The target is the PRC barrel domain of ribosome maturation factor RimM from Thermotoga maritima.

Target sequence: EDEYYFYEILDCDVFYESGENVGKVVDIIETGSNDVLVVRKKKKETLIPMTKDCIVEIDKGAKKIIAKEMEWI

Starting nanobody, numbered sequentially rather than by an antibody scheme: QWQLVESGGGLVQAGGSLRLSCTASGFTDPIHVMGWYRQTAGNEREWVAFISDEGAPLYADSVKGRFTISRDNAKNTVYLQMNSLKPEDTAVYYCAALLYVGRGKPHWGQGTPVTVSS

This is the structural model for those sequences.
Amino acid sequence: EDEYYFYEILDCDVFYESGENVGKVVDIIETGSNDVLVVRKKKKETLIPMTKDCIVEIDKGAKKIIAKEMEWI
Amino acid sequence: QWQLVESGGGLVQAGGSLRLSCTASGFTDPIHVMGWYRQTAGNEREWVAFISDEGAPLYADSVKGRFTISRDNAKNTVYLQMNSLKPEDTAVYYCAALLYVGRGKPHWGQGTPVTVSS
């Protein structure tokens, strides 16, 4: 819908539904389908696809994203 | 001038394994994420797996549990171990590199073909 999502999503704080702080969005991988967020907290990075299965909410005004915590399978 | 050089492709029977590798050289900026895409004839490229320079991996659902991505930062090399191959995995596999300064747009290699026969 909006043409320039990159800068709107960059630097968002990412939290799991539990309230755990995953980190800040430091990069976005353009895949041609669902883009992938690169989220960093200190030296730990987490790659999160921008899908309904992985993203609960994006609040651009608050620069905040709520993501689903991944399950081990 | 920068290069991404893939190797390890080939012909393998279903259920078999291949290990792809890709070495990056000539980049003047640090490489943040490396990974793999694949493309079948008449279709768009689809991403397969990514790995950050901190070792954080991500896999497409179609390959989870069968493929393993890894990276050697000292060699600027990314690997894709492909196990339990299926005919549906037949594609040209492209190495991709995302720079820290690249605004989310990957650089691409020339591709290495993989054929999985039944």

All structures and binding effects here are computed predictions, so experiments might show something different.

## Variant 1: L98K

Q: How does L98K, in CDR3, alter the interaction between the starting binder and the target?

A: The predicted interaction is enhanced, and this variant becomes the current lead. The binder's Leu98 only grazes target Asp27, Ile28 and Ile29. Lysine forms a salt bridge with Asp27 and rests against Ile29, probably a good match because it carries a positive tip on a hydrocarbon stem. The gain comes even though binder Lys105 loses its salt bridge with target Glu30.

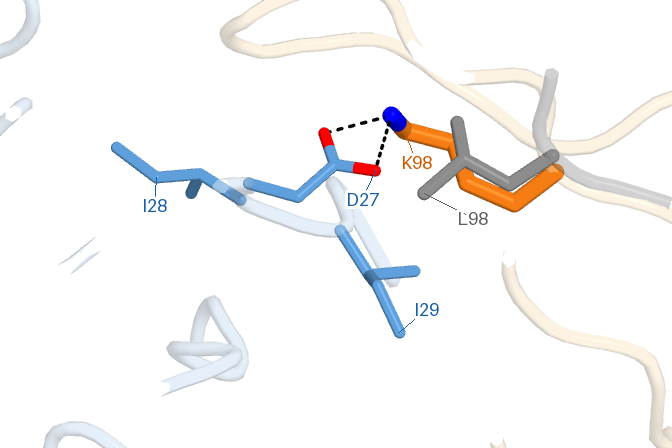
L98K, with the old side chain in gray, the new one in orange, and target Asp27, Ile28 and Ile29 in blue. In every panel, a dashed line is a polar contact in that particular model; the text follows the consensus of the predictions, so the two can differ.

## Variant 2: E54A

Q: E54A, in CDR2: keep or toss, as far as binding goes?

A: Keep; modelled binding improves, and the replacement joins L98K in the current lead. Binder Glu54 lies against target Arg40, Lys43 and Glu45, forming a salt bridge with Arg40. Alanine retains only the Glu45 contact. Removing a negative charge beside that glutamate may be worth more than the salt bridge it costs.

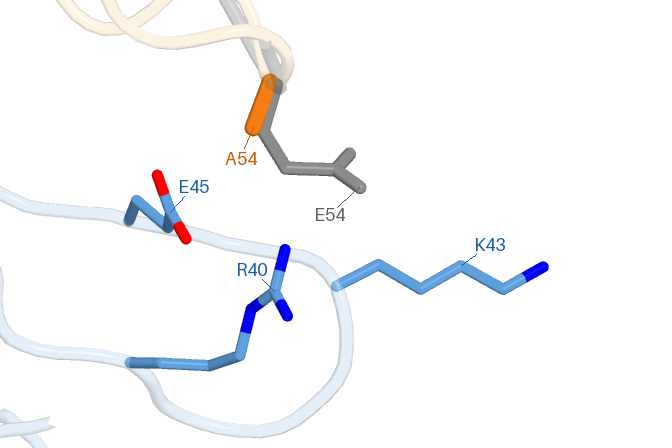
E54A beside target Arg40, Lys43 and Glu45.

## Variant 3: V101G

Q: Does V101G, in CDR3, push affinity up or down?

A: Up, by prediction, so it is carried forward. Valine and glycine alike only brush target Asp27, while binder Arg103 gains a contact with target Asp35. The local contacts explain little, although glycine may let the loop settle more comfortably.

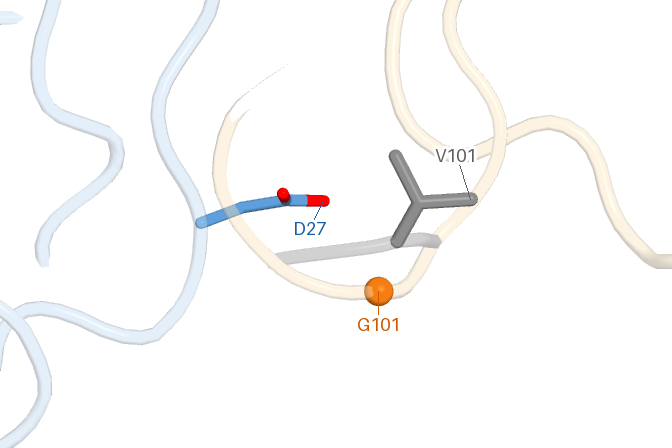
V101G near target Asp27.

## Variant 4: H32Q

Q: Would H32Q, in CDR1, weaken or strengthen the binder's grip?

A: It greatly weakens the predicted grip, and the current lead stands. Binder His32 hydrogen-bonds to target Asp27 and Glu45 and sits against Val38. With glutamine, the binder cannot be placed reliably, so its new contacts are unknown. The rigid histidine ring plausibly spans the acidic side chains in a way that a flexible amide cannot.

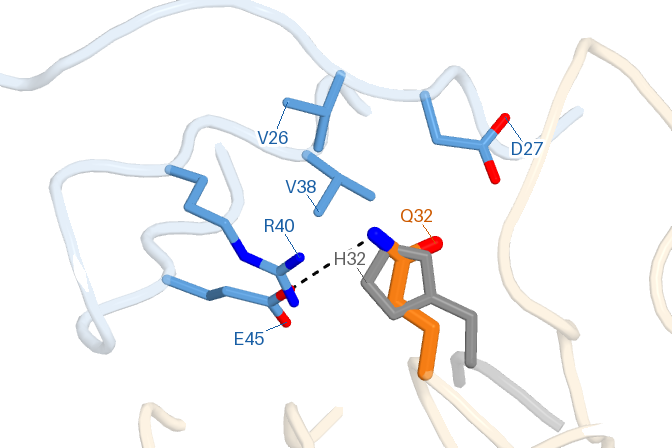
H32Q among target Val26, Asp27, Val38, Arg40 and Glu45.

## Variant 5: P106Y

Q: A colleague thinks that P106Y, in CDR3, binds more poorly than the current lead. Does it?

A: Yes, far more poorly in the prediction, so proline stays. Binder Pro106 rests on target Ile29, whereas tyrosine hardly reaches Ile29 or Glu30. Binder Tyr37 also loses its packing on target Thr31 and its hydrogen bond to that residue's backbone, and binder Arg103 leaves target Ile28. Proline may be holding the loop in a useful shape.

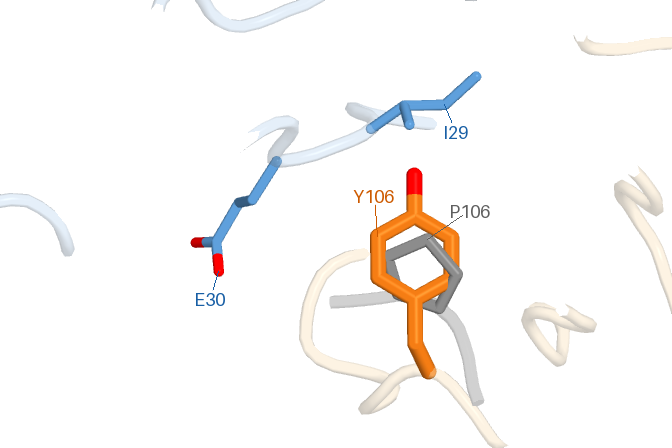
P106Y with target Ile29 and Glu30.

## Variant 6: L99K

Q: What does L99K, in CDR3, do to the interaction?

A: The computed interaction is sharply diminished, and the replacement is dropped. Either side chain makes only glancing contact with target Asp27, so this lysine gains no salt bridge. Hydrogen bonds disappear between binder Tyr37 and the target Thr31 backbone, and between the binder Gly102 backbone and target Asp27. Leucine perhaps supports the loop's conformation; a positive charge near an acid is not automatically useful.

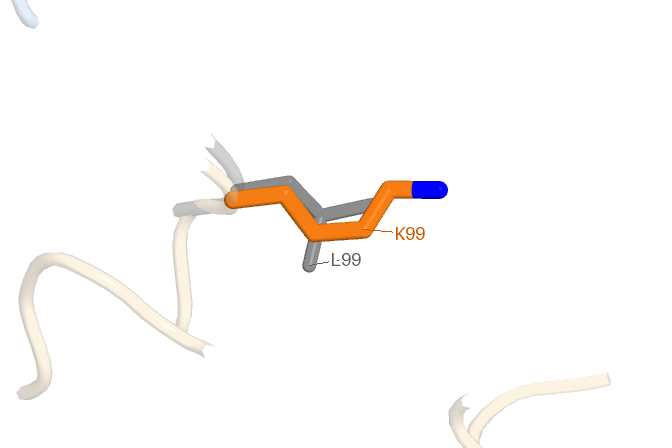
L99K, with no target residue near enough to be drawn.

## Variant 7: V33I

Q: Should V33I, in CDR1, be kept or tossed?

A: Either would do; predicted binding is about the same, and the current lead retains valine. Binder Val33 contacts target Ile29, and isoleucine reaches Val38 as well. The backbones of binder Gly101 and Gly104 gain hydrogen bonds to target Asp27 and Glu30, respectively. However, binder Gly102 loses its bond to Asp27, and binder Tyr37 parts from target Thr31. The gains and losses appear to cancel.

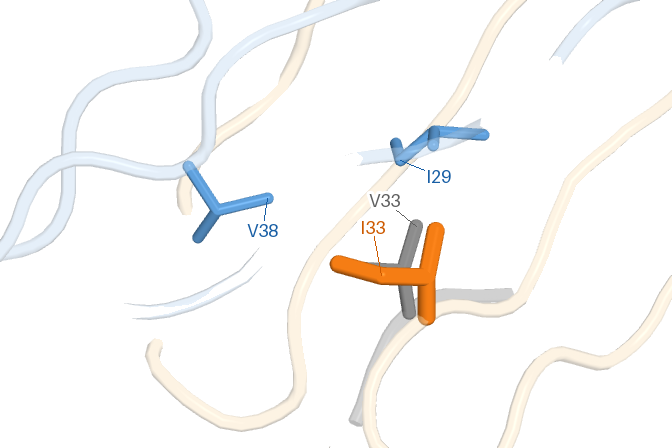
V33I beside target Ile29 and Val38.

## Variant 8: G102W

Q: Which way does G102W, in CDR3, move affinity?

A: Far down, according to the model, so it is set aside. The backbone of binder Gly102 hydrogen-bonds to target Asp27. Tryptophan gives that up and lies against target Phe6, Tyr7 and Leu10. Meanwhile, binder Arg103 loses contact with target Phe6 and Ile28, and binder Tyr37 loses its bond to the target Thr31 backbone. The large ring seems to win its hydrophobic contacts by displacing its neighbours.

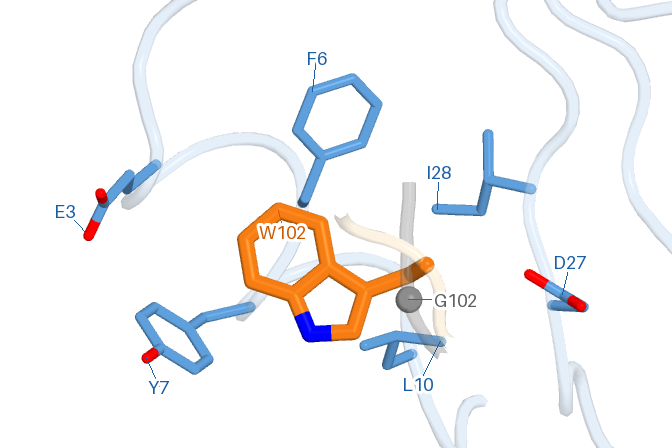
G102W with target residues including Phe6, Tyr7, Leu10 and Asp27.

## Variant 9: L58I

Q: Does L58I, in CDR2, loosen or tighten the binder's hold?

A: It loosens the modelled hold considerably, and leucine remains. Binder Leu58 nestles against a hydrophobic patch formed by target Val36, Leu47 and Pro49; isoleucine misses Val36. Binder Tyr37 also loses its bond to the target Thr31 backbone, and binder Arg103 its contact with target Asp35. Isoleucine is the same size as leucine but branches nearer the backbone, which suggests that this patch is sensitive to shape.

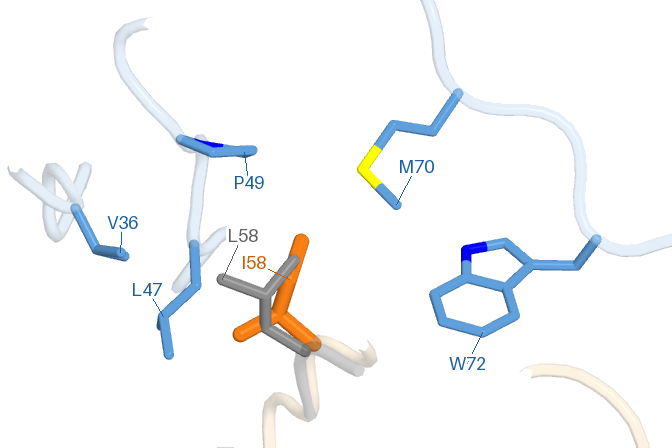
L58I with target Val36, Leu47, Pro49, Met70 and Trp72.

## Variant 10: V33L

Q: Is it true, as a colleague suggests, that V33L, in CDR1, binds less well than the current lead?

A: Yes, it is predicted to bind much less well and is not adopted. Binder Val33 sits against target Ile29, but the leucine variant yields no trustworthy arrangement of the complex to compare. Since isoleucine is tolerated, this position may need the branching next to the backbone that valine and isoleucine share.

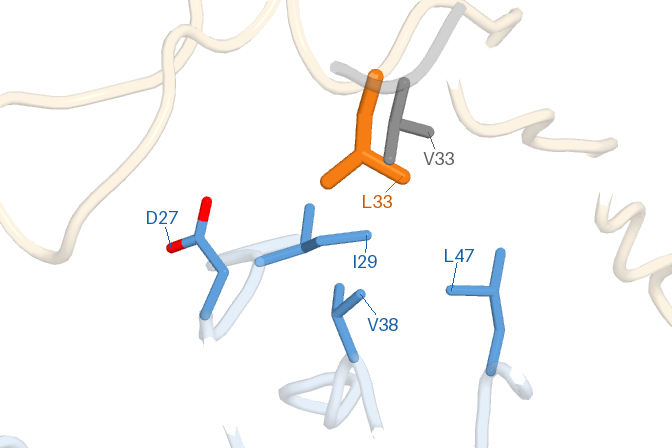
V33L among target Asp27, Ile29, Val38 and Leu47.

## Variant 11: G102S

Q: How does G102S, in CDR3, change the interaction?

A: The modelled interaction is enhanced, and serine enters the current lead. It only skims target Asp27, Ile28 and Glu30, and glycine's backbone bond to Asp27 is gone. New hydrogen bonds form nearby, however: binder Lys98 to the target Ile28 backbone, the binder Gly101 backbone to Asp27, and the binder Gly104 backbone to Glu30. These apparently outweigh binder Tyr37 leaving target Thr31 and binder Arg103 leaving Ile28. A small side chain may nudge the loop into a better fit where tryptophan disrupts it.

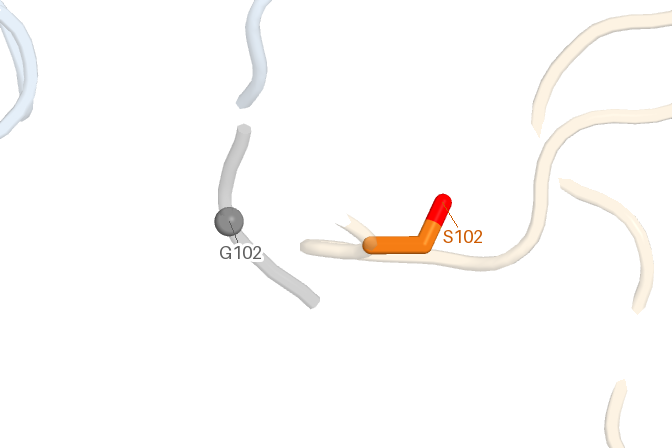
G102S, with the old binder laid onto the new pose and no target residue close enough to draw.

## Variant 12: Y100R

Q: Y100R, in CDR3: keep or toss?

A: Either; computed binding is essentially unaffected, so tyrosine stays. Binder Tyr100 has only marginal contact with target Asp27 and Arg40. Arginine brings a like charge close to Arg40 without an evident penalty, perhaps because this position contributes little to the interface.

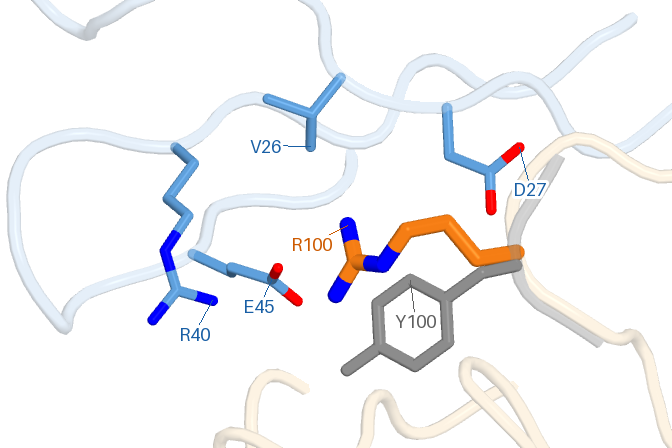
Y100R near target Val26, Asp27, Arg40 and Glu45.

## Variant 13: G101E

Q: Would you expect G101E, in CDR3, to raise or lower affinity?

A: It lowers predicted affinity steeply, and glycine is retained. The binder Gly101 backbone hydrogen-bonds to target Asp27, which glutamate scarcely contacts. Binder Lys98 and Gly104 also lose their hydrogen bonds to target Ile28 and Glu30, respectively. Glycine outperforms valine here too, so the loop probably prefers having no side chain, and a negative charge near Asp27 may add to the cost.

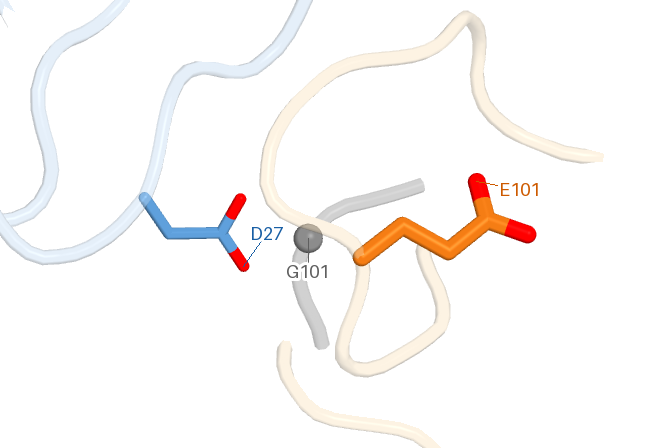
G101E beside target Asp27.

## Variant 14: S52T

Q: Does S52T, in CDR2, strengthen or weaken the grip?

A: It weakens the computed grip, so serine stays. Binder Ser52 hydrogen-bonds to target Glu45. Threonine preserves that bond and adds packing against target Glu45 and Leu47, so the contacts do not explain the decline. Its extra methyl group might crowd the site.

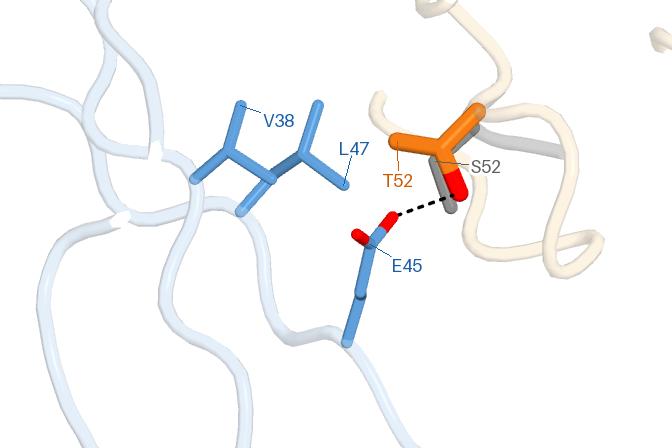
S52T with target Val38, Glu45 and Leu47.

## Variant 15: S102F

Q: A colleague expects S102F, in CDR3, to bind more weakly than the current lead. Do the predictions agree?

A: Yes, predicted binding is far weaker, and the variant is discarded. Binder Ser102 lies at the fringe of target Asp27, Ile28 and Glu30. Phenylalanine instead meets target Leu10, while binder Tyr37 regains contact with target Thr31. As with tryptophan, an aromatic ring reaching toward Leu10 seems to suit this loop poorly, although the contacts alone do not account for so large a drop.

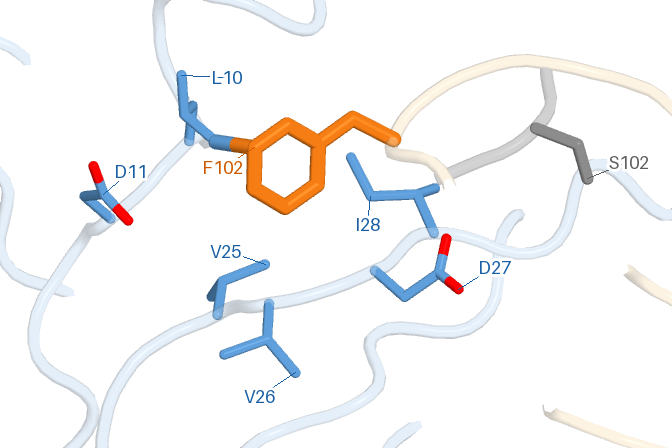
S102F, with the old binder laid onto the new pose, near target residues including Leu10, Asp27 and Ile28.

## Variant 16: R103N

Q: What effect does R103N, in CDR3, have on the interaction?

A: The predicted interaction is diminished, and arginine is kept. Binder Arg103 lies along target Phe6 and Glu30 and forms a salt bridge with the latter; the shorter, neutral asparagine hardly reaches either. Binder Lys98 loses its contacts with target Ile28 and Ile29, and binder Gly101 its bond to target Asp27. Binder Tyr37 picks up target Glu30 and Thr31, and binder Tyr100 hydrogen-bonds to target Arg40, but these gains apparently cannot replace arginine's reach and charge.

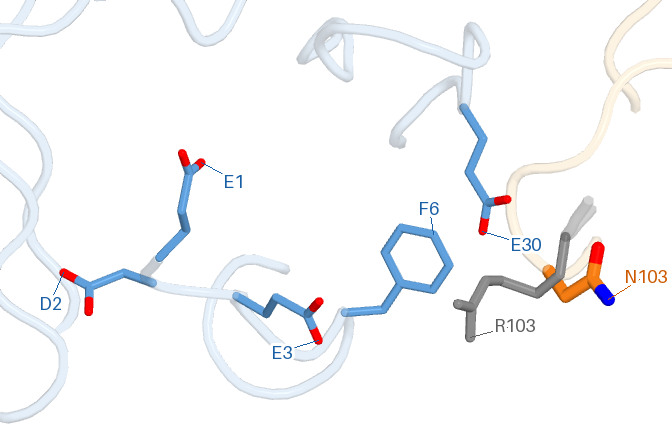
R103N with target Glu1, Asp2, Glu3, Phe6 and Glu30.

## What the predictions favor

The best design of the series is E54A+L98K+V101G+G102S. It is predicted to bind far better than the start, and its interface is modelled with confidence.

Final sequence: QWQLVESGGGLVQAGGSLRLSCTASGFTDPIHVMGWYRQTAGNEREWVAFISDAGAPLYADSVKGRFTISRDNAKNTVYLQMNSLKPEDTAVYYCAAKLYGSRGKPHWGQGTPVTVSS

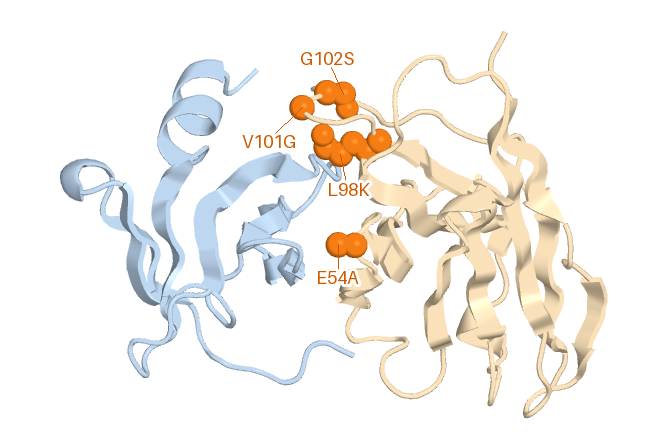
The final complex, with the target in pale blue, the binder in pale orange, and side chains that differ from the start as orange spheres.

Along the target's stretch from Asp27 to Glu30, the predictions favor long, positive binder side chains that actually reach the acids: Lys98 for Asp27 and Arg103 for Glu30. Binder His32 links target Asp27 and Glu45, and a small hydroxyl side chain at binder position 52 also serves Glu45. Beside that acid, neutral alanine is preferred to glutamate at binder position 54.

The hydrophobic contacts appear to depend on shape. Target Ile29 is best met by valine or isoleucine at binder position 33 and proline at 106, and the target's Val36, Leu47 and Pro49 patch by leucine at binder position 58. Binder Trp47 and Phe50 cover target Thr31, though no variant tests them.

Within CDR3, the predictions favor leucine at 99, glycine at 101 and a small serine at 102, with the loop's backbone hydrogen-bonding to the target's acids. They argue against aromatic bulk at binder positions 102 and 106, glutamate at 101 and lysine at 99. They also warn against assuming that a conservative replacement is harmless, since H32Q, V33L, S52T and L58I all reduce predicted binding.